Fitting a helical minibinder to the strands of a DUF1573 protein

A surface built from β-strands poses a mixed chemical problem for a helical binder. Hydrophobic side chains lie beside charged ones and exposed backbone groups, so covering the former risks stripping water from the latter with nothing offered in return. The site considered here, on a DUF1573 domain-containing protein from Pedobacter, mixes leucine, valine and isoleucine with glutamate and lysine, and is bordered by loops.

The target sequence, possibly a single domain of the protein, is: MKNKFIYFALLSLIYYSCKPIRKPILNVNHLVYDFKSIGKQDSVAGEFLIRNSGNDDLIIENIAPSCSCTIIGFEKKAIPPGKSALVKFVYKPVPAYDTGKVLKEIVLQANTEERLYVLKIIGSVY

The starting minibinder, 64 residues long, is: DDDLRYILELIRRALRADDEEAFEDALQEYQRYINENGADPDDERVRRQILALILRFNKIFKSQ

Co-folded model of the target and the binder:
Amino acid sequence: MKNKFIYFALLSLIYYSCKPIRKPILNVNHLVYDFKSIGKQDSVAGEFLIRNSGNDDLIIENIAPSCSCTIIGFEKKAIPPGKSALVKFVYKPVPAYDTGKVLKEIVLQANTEERLYVLKIIGSVY
Amino acid sequence: DDDLRYILELIRRALRADDEEAFEDALQEYQRYINENGADPDDERVRRQILALILRFNKIFKSQ
């Protein structure tokens, strides 16, 4: 009787220690959009790939540009593990301020440990 | 950096006053700073505070 309880307890401990931690993970490899070079009168339509490399649903809770960028679409529904969603944007230079090298930021809030991510739009405006 | 901390204070003041125009003016100063100086890792702590306030502003005033 005691030996069977000990084996049951040991198996239960092994079972519990094998449970994975469930969390979304936003993959950071695709958070830069390089438009290379455009003229002052041009605009850029681009996108960022937001990939969930975790094992729980990833939710984009909020997104805001810190620039004259327009967010034209993003996935409001949960992004399942291993899946991706797009953040679509349009950037139009402000001729008085955007000349030469530019760095524009879009801040993204997600249900991850890090919470905040920066999407970067880079390039040159001539 | 002292310039970035000053911009952070402008943003905080604009939020306390519910002054959308002052907030957008402070954002232009932030954008100019970033264009000139880049996203320096040494400034990341202050920059993340600014970015968090940008999200808060967007939620309050843009509702989009």
């Amino acid at each position: 009787m005691k030996n069977k309880f000990i084996y049951f307890a040991l198996l239960s401990l092994i079972y519990y220690s094998c449970k994975p931690i469930r969390k979304p993970i936003l993959n950071v490899n695709h958070l830069v959009y390089d438009f290379k070079s455009i003229g002052k009168q041009d605009s850029v339509a681009g996108e960022f790939l937001i990939r969930n490399s975790g094992n729980d649903d990833l939710i984009i809770e909020n997104i805001a540009p810190s620039c004259s960028c327009t967010i034209i679409g993003f996935e409001k529904k949960a992004i399942p593990p291993g899946k991706s969603a797009l953040v679509k944007f349009v950037y139009k230079p402000v001729p008085a301020y955007d000349t030469g090298k530019v760095l524009k930021e879009i801040v993204l809030q997600a249900n991850t440990e890090e919470r905040l991510y920066v999407l970067k739009i880079i390039g040159s405006v001539y | 950096d002292d310039d970035l901390r000053y911009i952070l204070e402008l943003i905080r003041r604009a939020l306390r006053a519910d002054d959308e125009e002052a907030f957008e003016d402070a954002l232009q100063e932030y954008q100019r700073y970033i264009n000139e100086n880049g996203a320096d890792p040494d400034d990341e702590r202050v920059r993340r505070q600014i970015l968090a306030l940008i999200l808060r502003f967007n939620k309050i005033f843009k509702s989009q």

All structures and outcomes described here are computed predictions, and none has been measured in a laboratory. In the starting model, the binder's second helix hydrogen-bonds through Tyr30 to target Glu105, and lays Gln31 against target Lys104 and Ile34 against target Leu103. On its third helix, Leu51, Ile54, Leu55 and Asn58 cover a patch that includes target Ile63, Ala64, Ser66 and Val107, while Arg48 forms a salt bridge with target Glu114. Each round makes substitutions in the running best, which is initially this binder.

The first round combines Gln31Lys in the second helix with Lys59Val in the third, and the modelled interface deteriorates sharply. Gln31 originally rests on target Lys104 and Lys59 grazes target Asn62, but the variant cannot be placed reliably. Repulsion between the new lysine and target Lys104 is plausible, although the two substitutions cannot be separated. Neither is kept.

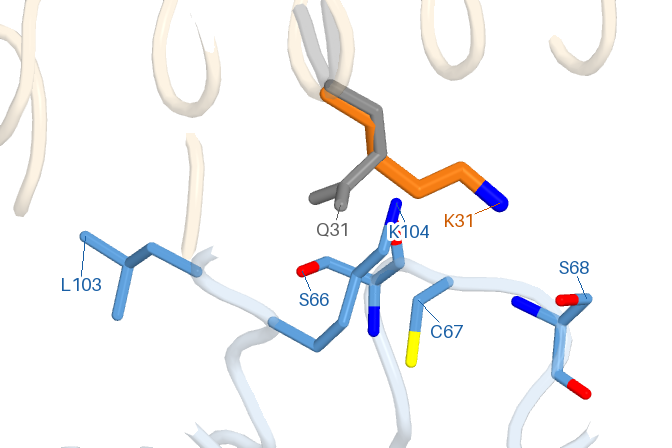
Gln31Lys laid onto the earlier pose near target Ser66, Cys67, Ser68, Leu103 and Lys104, with the old side chain gray, the new one orange and target residues blue. These views use one predicted model apiece and draw its polar contacts as dashes; the text goes by what most predictions agree on, which may be fewer bonds.

Asn35Leu in the second helix and Ile54Tyr in the third together give a predicted loss and are dropped. Asn35 lies loosely against target Tyr97, Asp98 and the strand from Lys101 to Lys104, and Ile54 sits on target Ser66. No dependable pose emerges for the variant. Leucine may suit its largely polar surroundings poorly, or tyrosine may be too bulky.

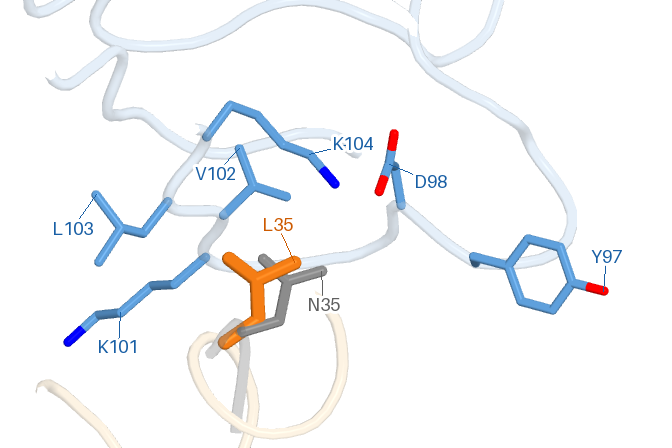
Asn35Leu laid onto the earlier pose, with target Tyr97, Asp98 and Lys101 to Lys104.

Ala39Ser, in the loop between those helices, leaves the modelled interface about level. Alanine only brushes target Leu103, Glu105 and Lys120, whereas serine hydrogen-bonds to Lys120. Meanwhile, binder Arg48 loses its bond to the backbone of target Leu116. The changes may offset each other, and alanine stays.

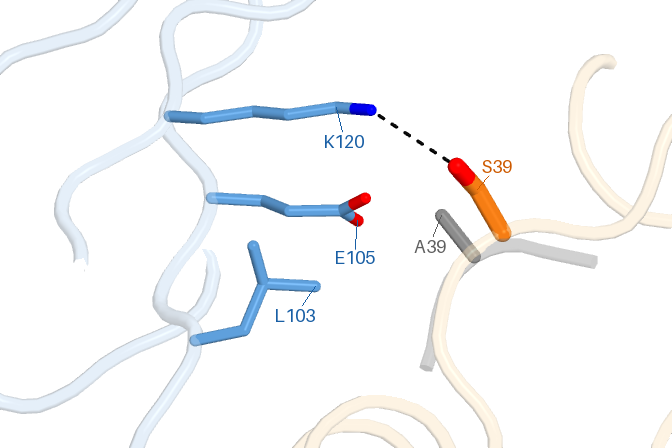
Ala39Ser with target Leu103, Glu105 and Lys120.

Round four makes Ile34Leu in the second helix, and the modelled interface improves greatly. Isoleucine rests on target Leu103, while leucine reaches Glu105 as well. Binder Gln31 also meets target Tyr97, and binder Leu51 extends to target Glu105 and Val118. Because the two side chains are isomers, shape is the likely cause: moving the branch away from the backbone may let the helices settle more closely on the strands. This variant becomes the running best.

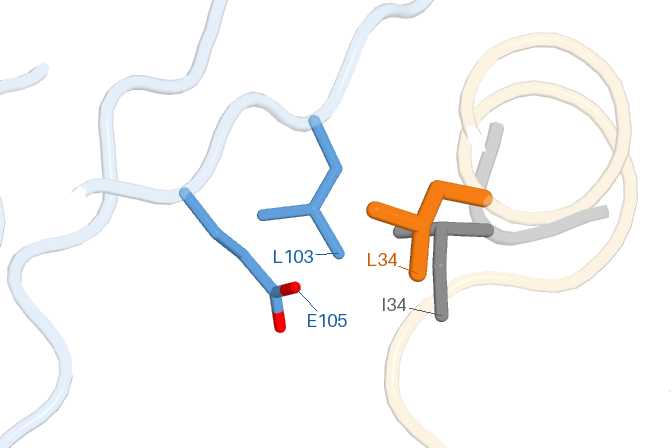
Ile34Leu with target Leu103 and Glu105.

The third-helix pair Leu51His and Asn58His is expected to help. His51 retains leucine's contacts with target Glu105, Val107 and Val118 and adds a hydrogen bond to Glu105. His58 gives up asparagine's bond to the backbone of target Ile63, but lies against Pro65 as well as Ala64. Binder Tyr30 gains packing on target Glu105, and binder Arg48 loses its bond to the backbone of target Leu116. Histidine offers both a flat face and polar nitrogens, which could suit this mixed surface, though neither substitution can be credited alone. Both join Leu34 in the running best.

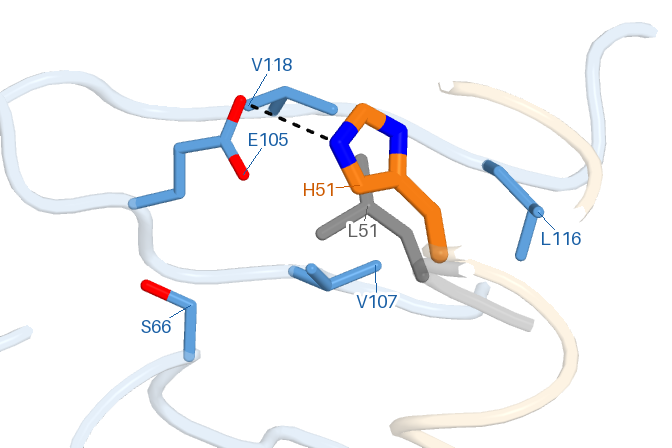
Leu51His with target Ser66, Glu105, Val107, Leu116 and Val118.

In round six, the loop substitution Ala39Val brings a large predicted loss and is discarded. Alanine skims target Leu103 and Lys120, and with valine the binder's placement becomes uncertain. Since serine is tolerated in the starting design, the difficulty may be valine's branched bulk, which could crowd or reshape the loop.

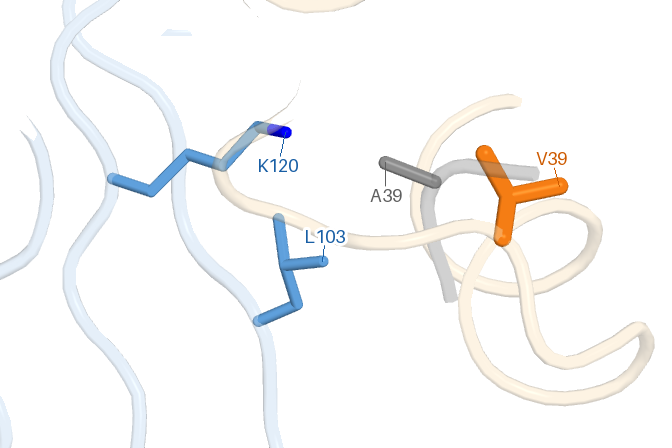
Ala39Val laid onto the earlier pose, with target Leu103 and Lys120.

Gln28Val in the second helix makes little predicted difference. Either side chain leans on target Tyr97, suggesting that this contact does not need an amide. A hydrogen bond appears between binder Lys59 and target Gln109 without evident benefit, and the running best stands.

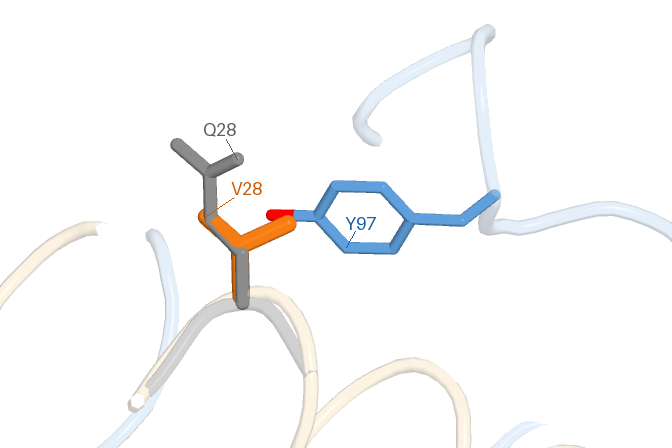
Gln28Val with target Tyr97.

With Ala52Leu in the third helix, the prediction is essentially unchanged. Leucine makes real contact with target Leu116, which alanine scarcely reaches, but this added hydrophobic contact may be too peripheral to matter. It is not carried forward.

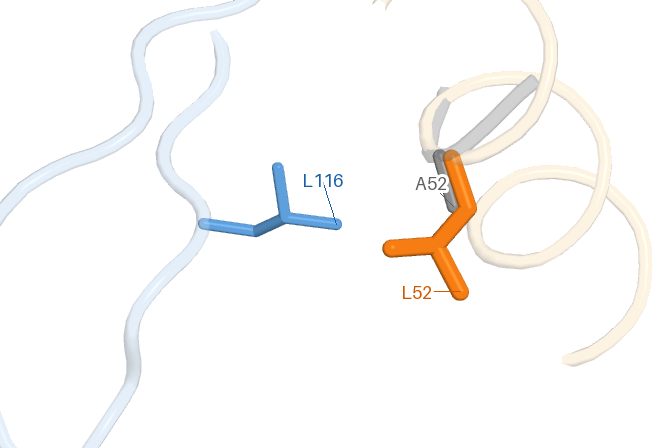
Ala52Leu with target Leu116.

Round nine introduces Gln31Leu and Arg32Ala in the second helix, a combination expected to hurt badly. In the running best, Gln31 hydrogen-bonds to target Ser66 and rests on Cys67, while Arg32 brushes target Ala96 and Tyr97. The variant shifts its pose, leaving Leu31 in faint contact with target Ala64 and Gln109, and Ala32 without a lasting partner. Binder Leu34 parts from target Glu105, and binder Asn35 loses its bonds to target Tyr97 and Asp98. Removing the glutamine's polar anchor could explain the shift, but the arginine may matter too. Both original residues stay.

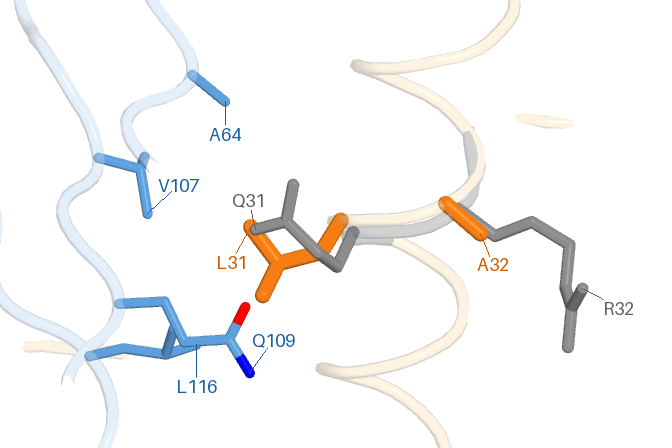
Gln31Leu and Arg32Ala, with the old binder laid onto the new pose near target Ala64, Val107, Gln109 and Leu116.

Under Gln49Gly in the third helix, the modelled interface deteriorates severely. Gln49 has no stable contact with the target, so contacts do not explain why the variant lacks a trustworthy pose. Glycine's flexibility may destabilize the helix that carries binder His51 and Leu55. Glutamine is retained.

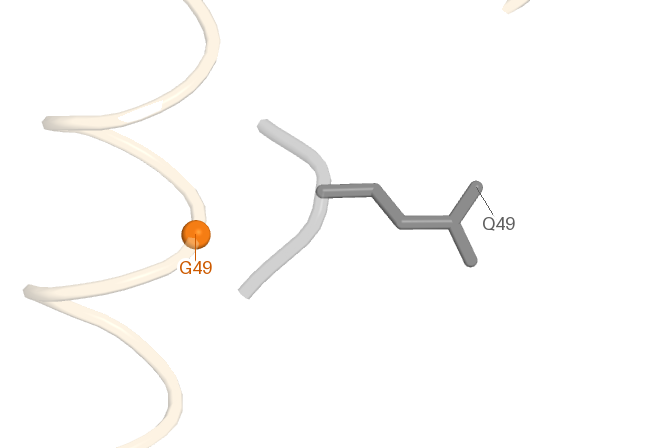
Gln49Gly laid onto the earlier pose, with no target residue close enough to draw.

Arg5Val in the first helix is expected neither to help nor to hurt. Neither residue engages the target consistently, and the substitution is set aside.

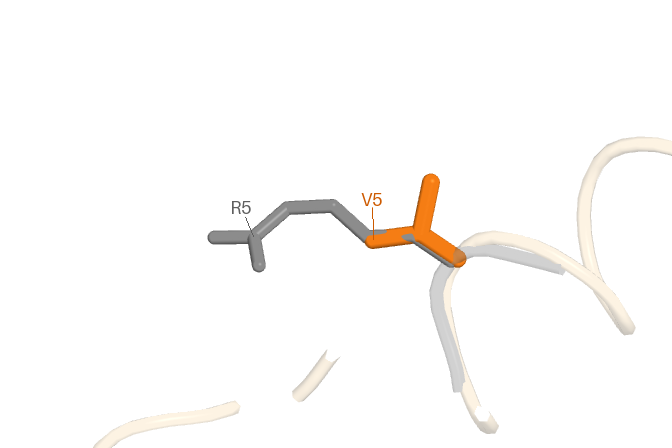
Arg5Val, with no target residue near enough to show.

Round twelve pairs Asp18Glu in a loop with Arg56Glu in the third helix, and the modelled interface holds roughly steady. Neither position has a regular target partner before or after, which may be why even a charge reversal is tolerated. Binder Lys59 again bonds to target Gln109, but the running best remains.

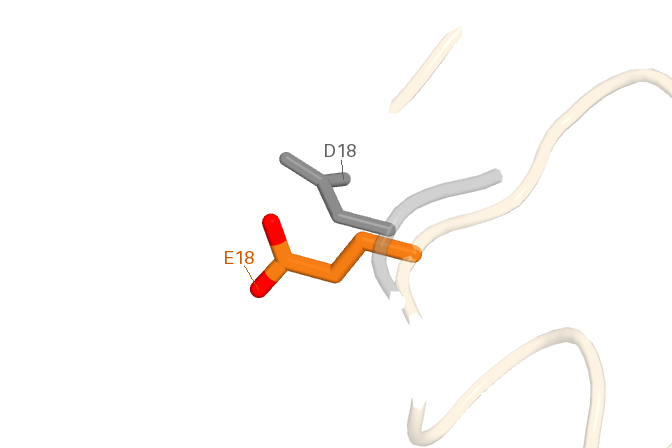
Asp18Glu, with no target residue within drawing range.

Leu27Lys in the second helix, made with Ala39Val in the loop, yields a large predicted loss. Where leucine grazes target Ser66, lysine packs against it and hydrogen-bonds to the backbone of Pro65. Val39 touches the target only lightly, as alanine does. Elsewhere, binder Tyr30 and His51 lose their packing on target Glu105, and binder Asn35 loses its bond to target Asp98. Ala39Val alone causes a large predicted loss, so it may be responsible here, and the lysine's new contacts do not rescue it. The pair is rejected.

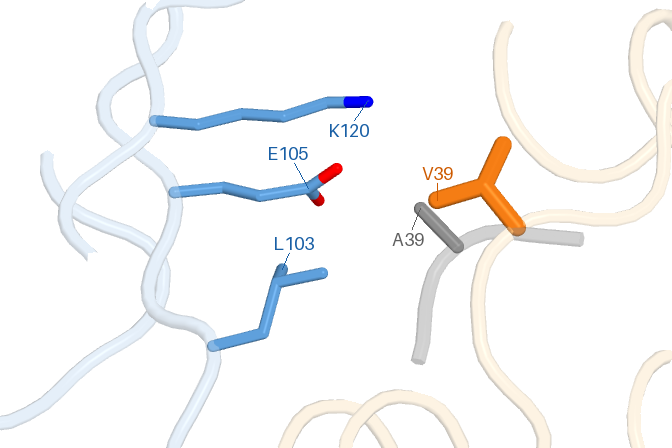
Ala39Val with target Leu103, Glu105 and Lys120.

Glu21Ala, early in the second helix, is about neutral in the prediction. The position makes no persistent target contact with either side chain, and glutamate stays.

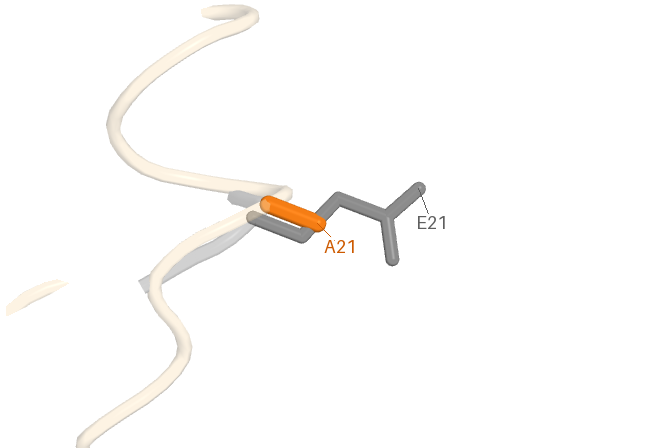
Glu21Ala, with no target residue close enough to draw.

Round fifteen makes Asn35Ala in the second helix, which is expected to hurt greatly. In the running best, asparagine hydrogen-bonds to target Asp98 and to the backbones of Tyr97 and Leu103, and rests on Val102. Alanine merely brushes target Lys101, Val102 and Leu103. New packing of binder Leu27 on target Ser66 and binder Ile54 on target Val107 does not compensate. The amide appears to tie the helix to both a target loop and a strand, which a methyl group cannot do, and this also fits the predicted loss in round two. Asparagine is kept.

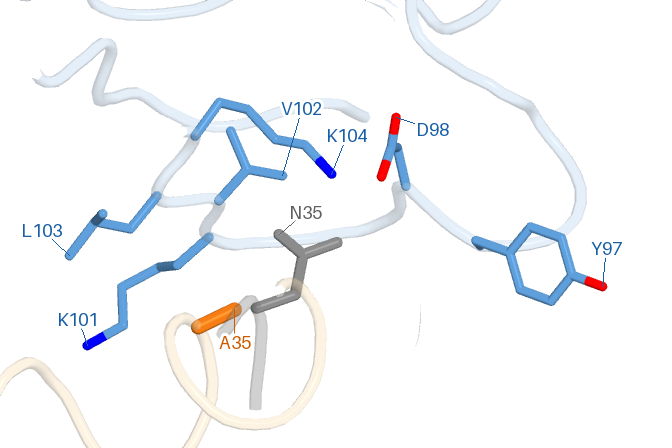
Asn35Ala with target Tyr97, Asp98 and Lys101 to Lys104.

Glu20Pro in the second helix and Leu53Ala in the third produce no appreciable predicted change. Neither position holds a contact with the target in either design. Proline often disrupts helices, but is probably tolerated here because it falls at the start of one. Neither substitution is adopted.

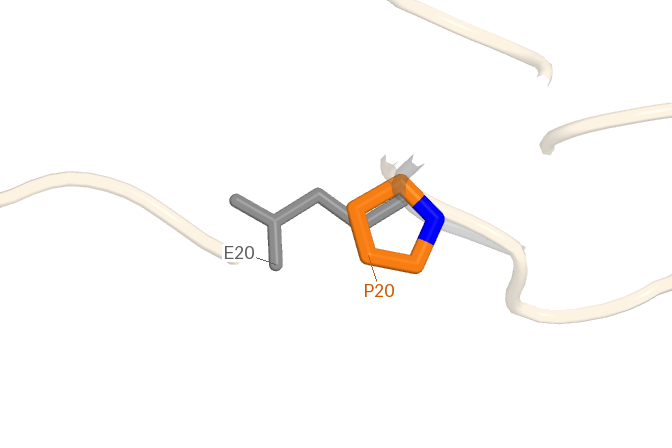
Glu20Pro, with no target residue near enough to show.

The best design overall is that of round five, carrying Ile34Leu, Leu51His and Asn58His. It represents a large predicted gain over the start, and its interface is modelled with confidence.

Its sequence is: DDDLRYILELIRRALRADDEEAFEDALQEYQRYLNENGADPDDERVRRQIHALILRFHKIFKSQ

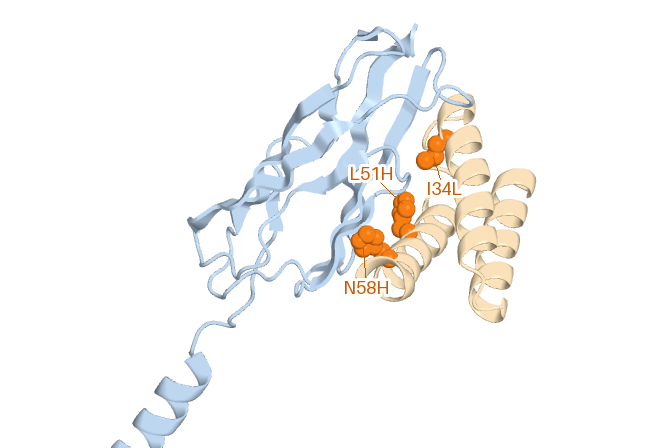
The whole final complex, with the target pale blue, the binder pale orange and side chains that differ from the start as orange spheres.

The predictions favor a binder whose second and third helices cover the target's hydrophobic strand residues while pairing with the polar groups among them. The clearest preferences are leucine at binder position 34, against target Leu103 and Glu105, and asparagine at 35, bonded to target Asp98 and nearby backbone. Histidines at 51 and 58 are favored as a pair, with His51 joining Tyr30 around target Glu105 and His58 covering target Ala64 and Pro65. Binder Gln31 supplies a polar link to target Ser66, and Ile54 and Leu55 add aliphatic packing, although none of these three is tested alone.

The predictions also favor a small residue, alanine or serine, at binder position 39. They argue against valine there, against glycine at 49 within the third helix, and against removing the amide at 35 or, less certainly, at 31. Additional contacts at the margins bring little predicted benefit, so preserving the central packing and hydrogen bonds takes priority.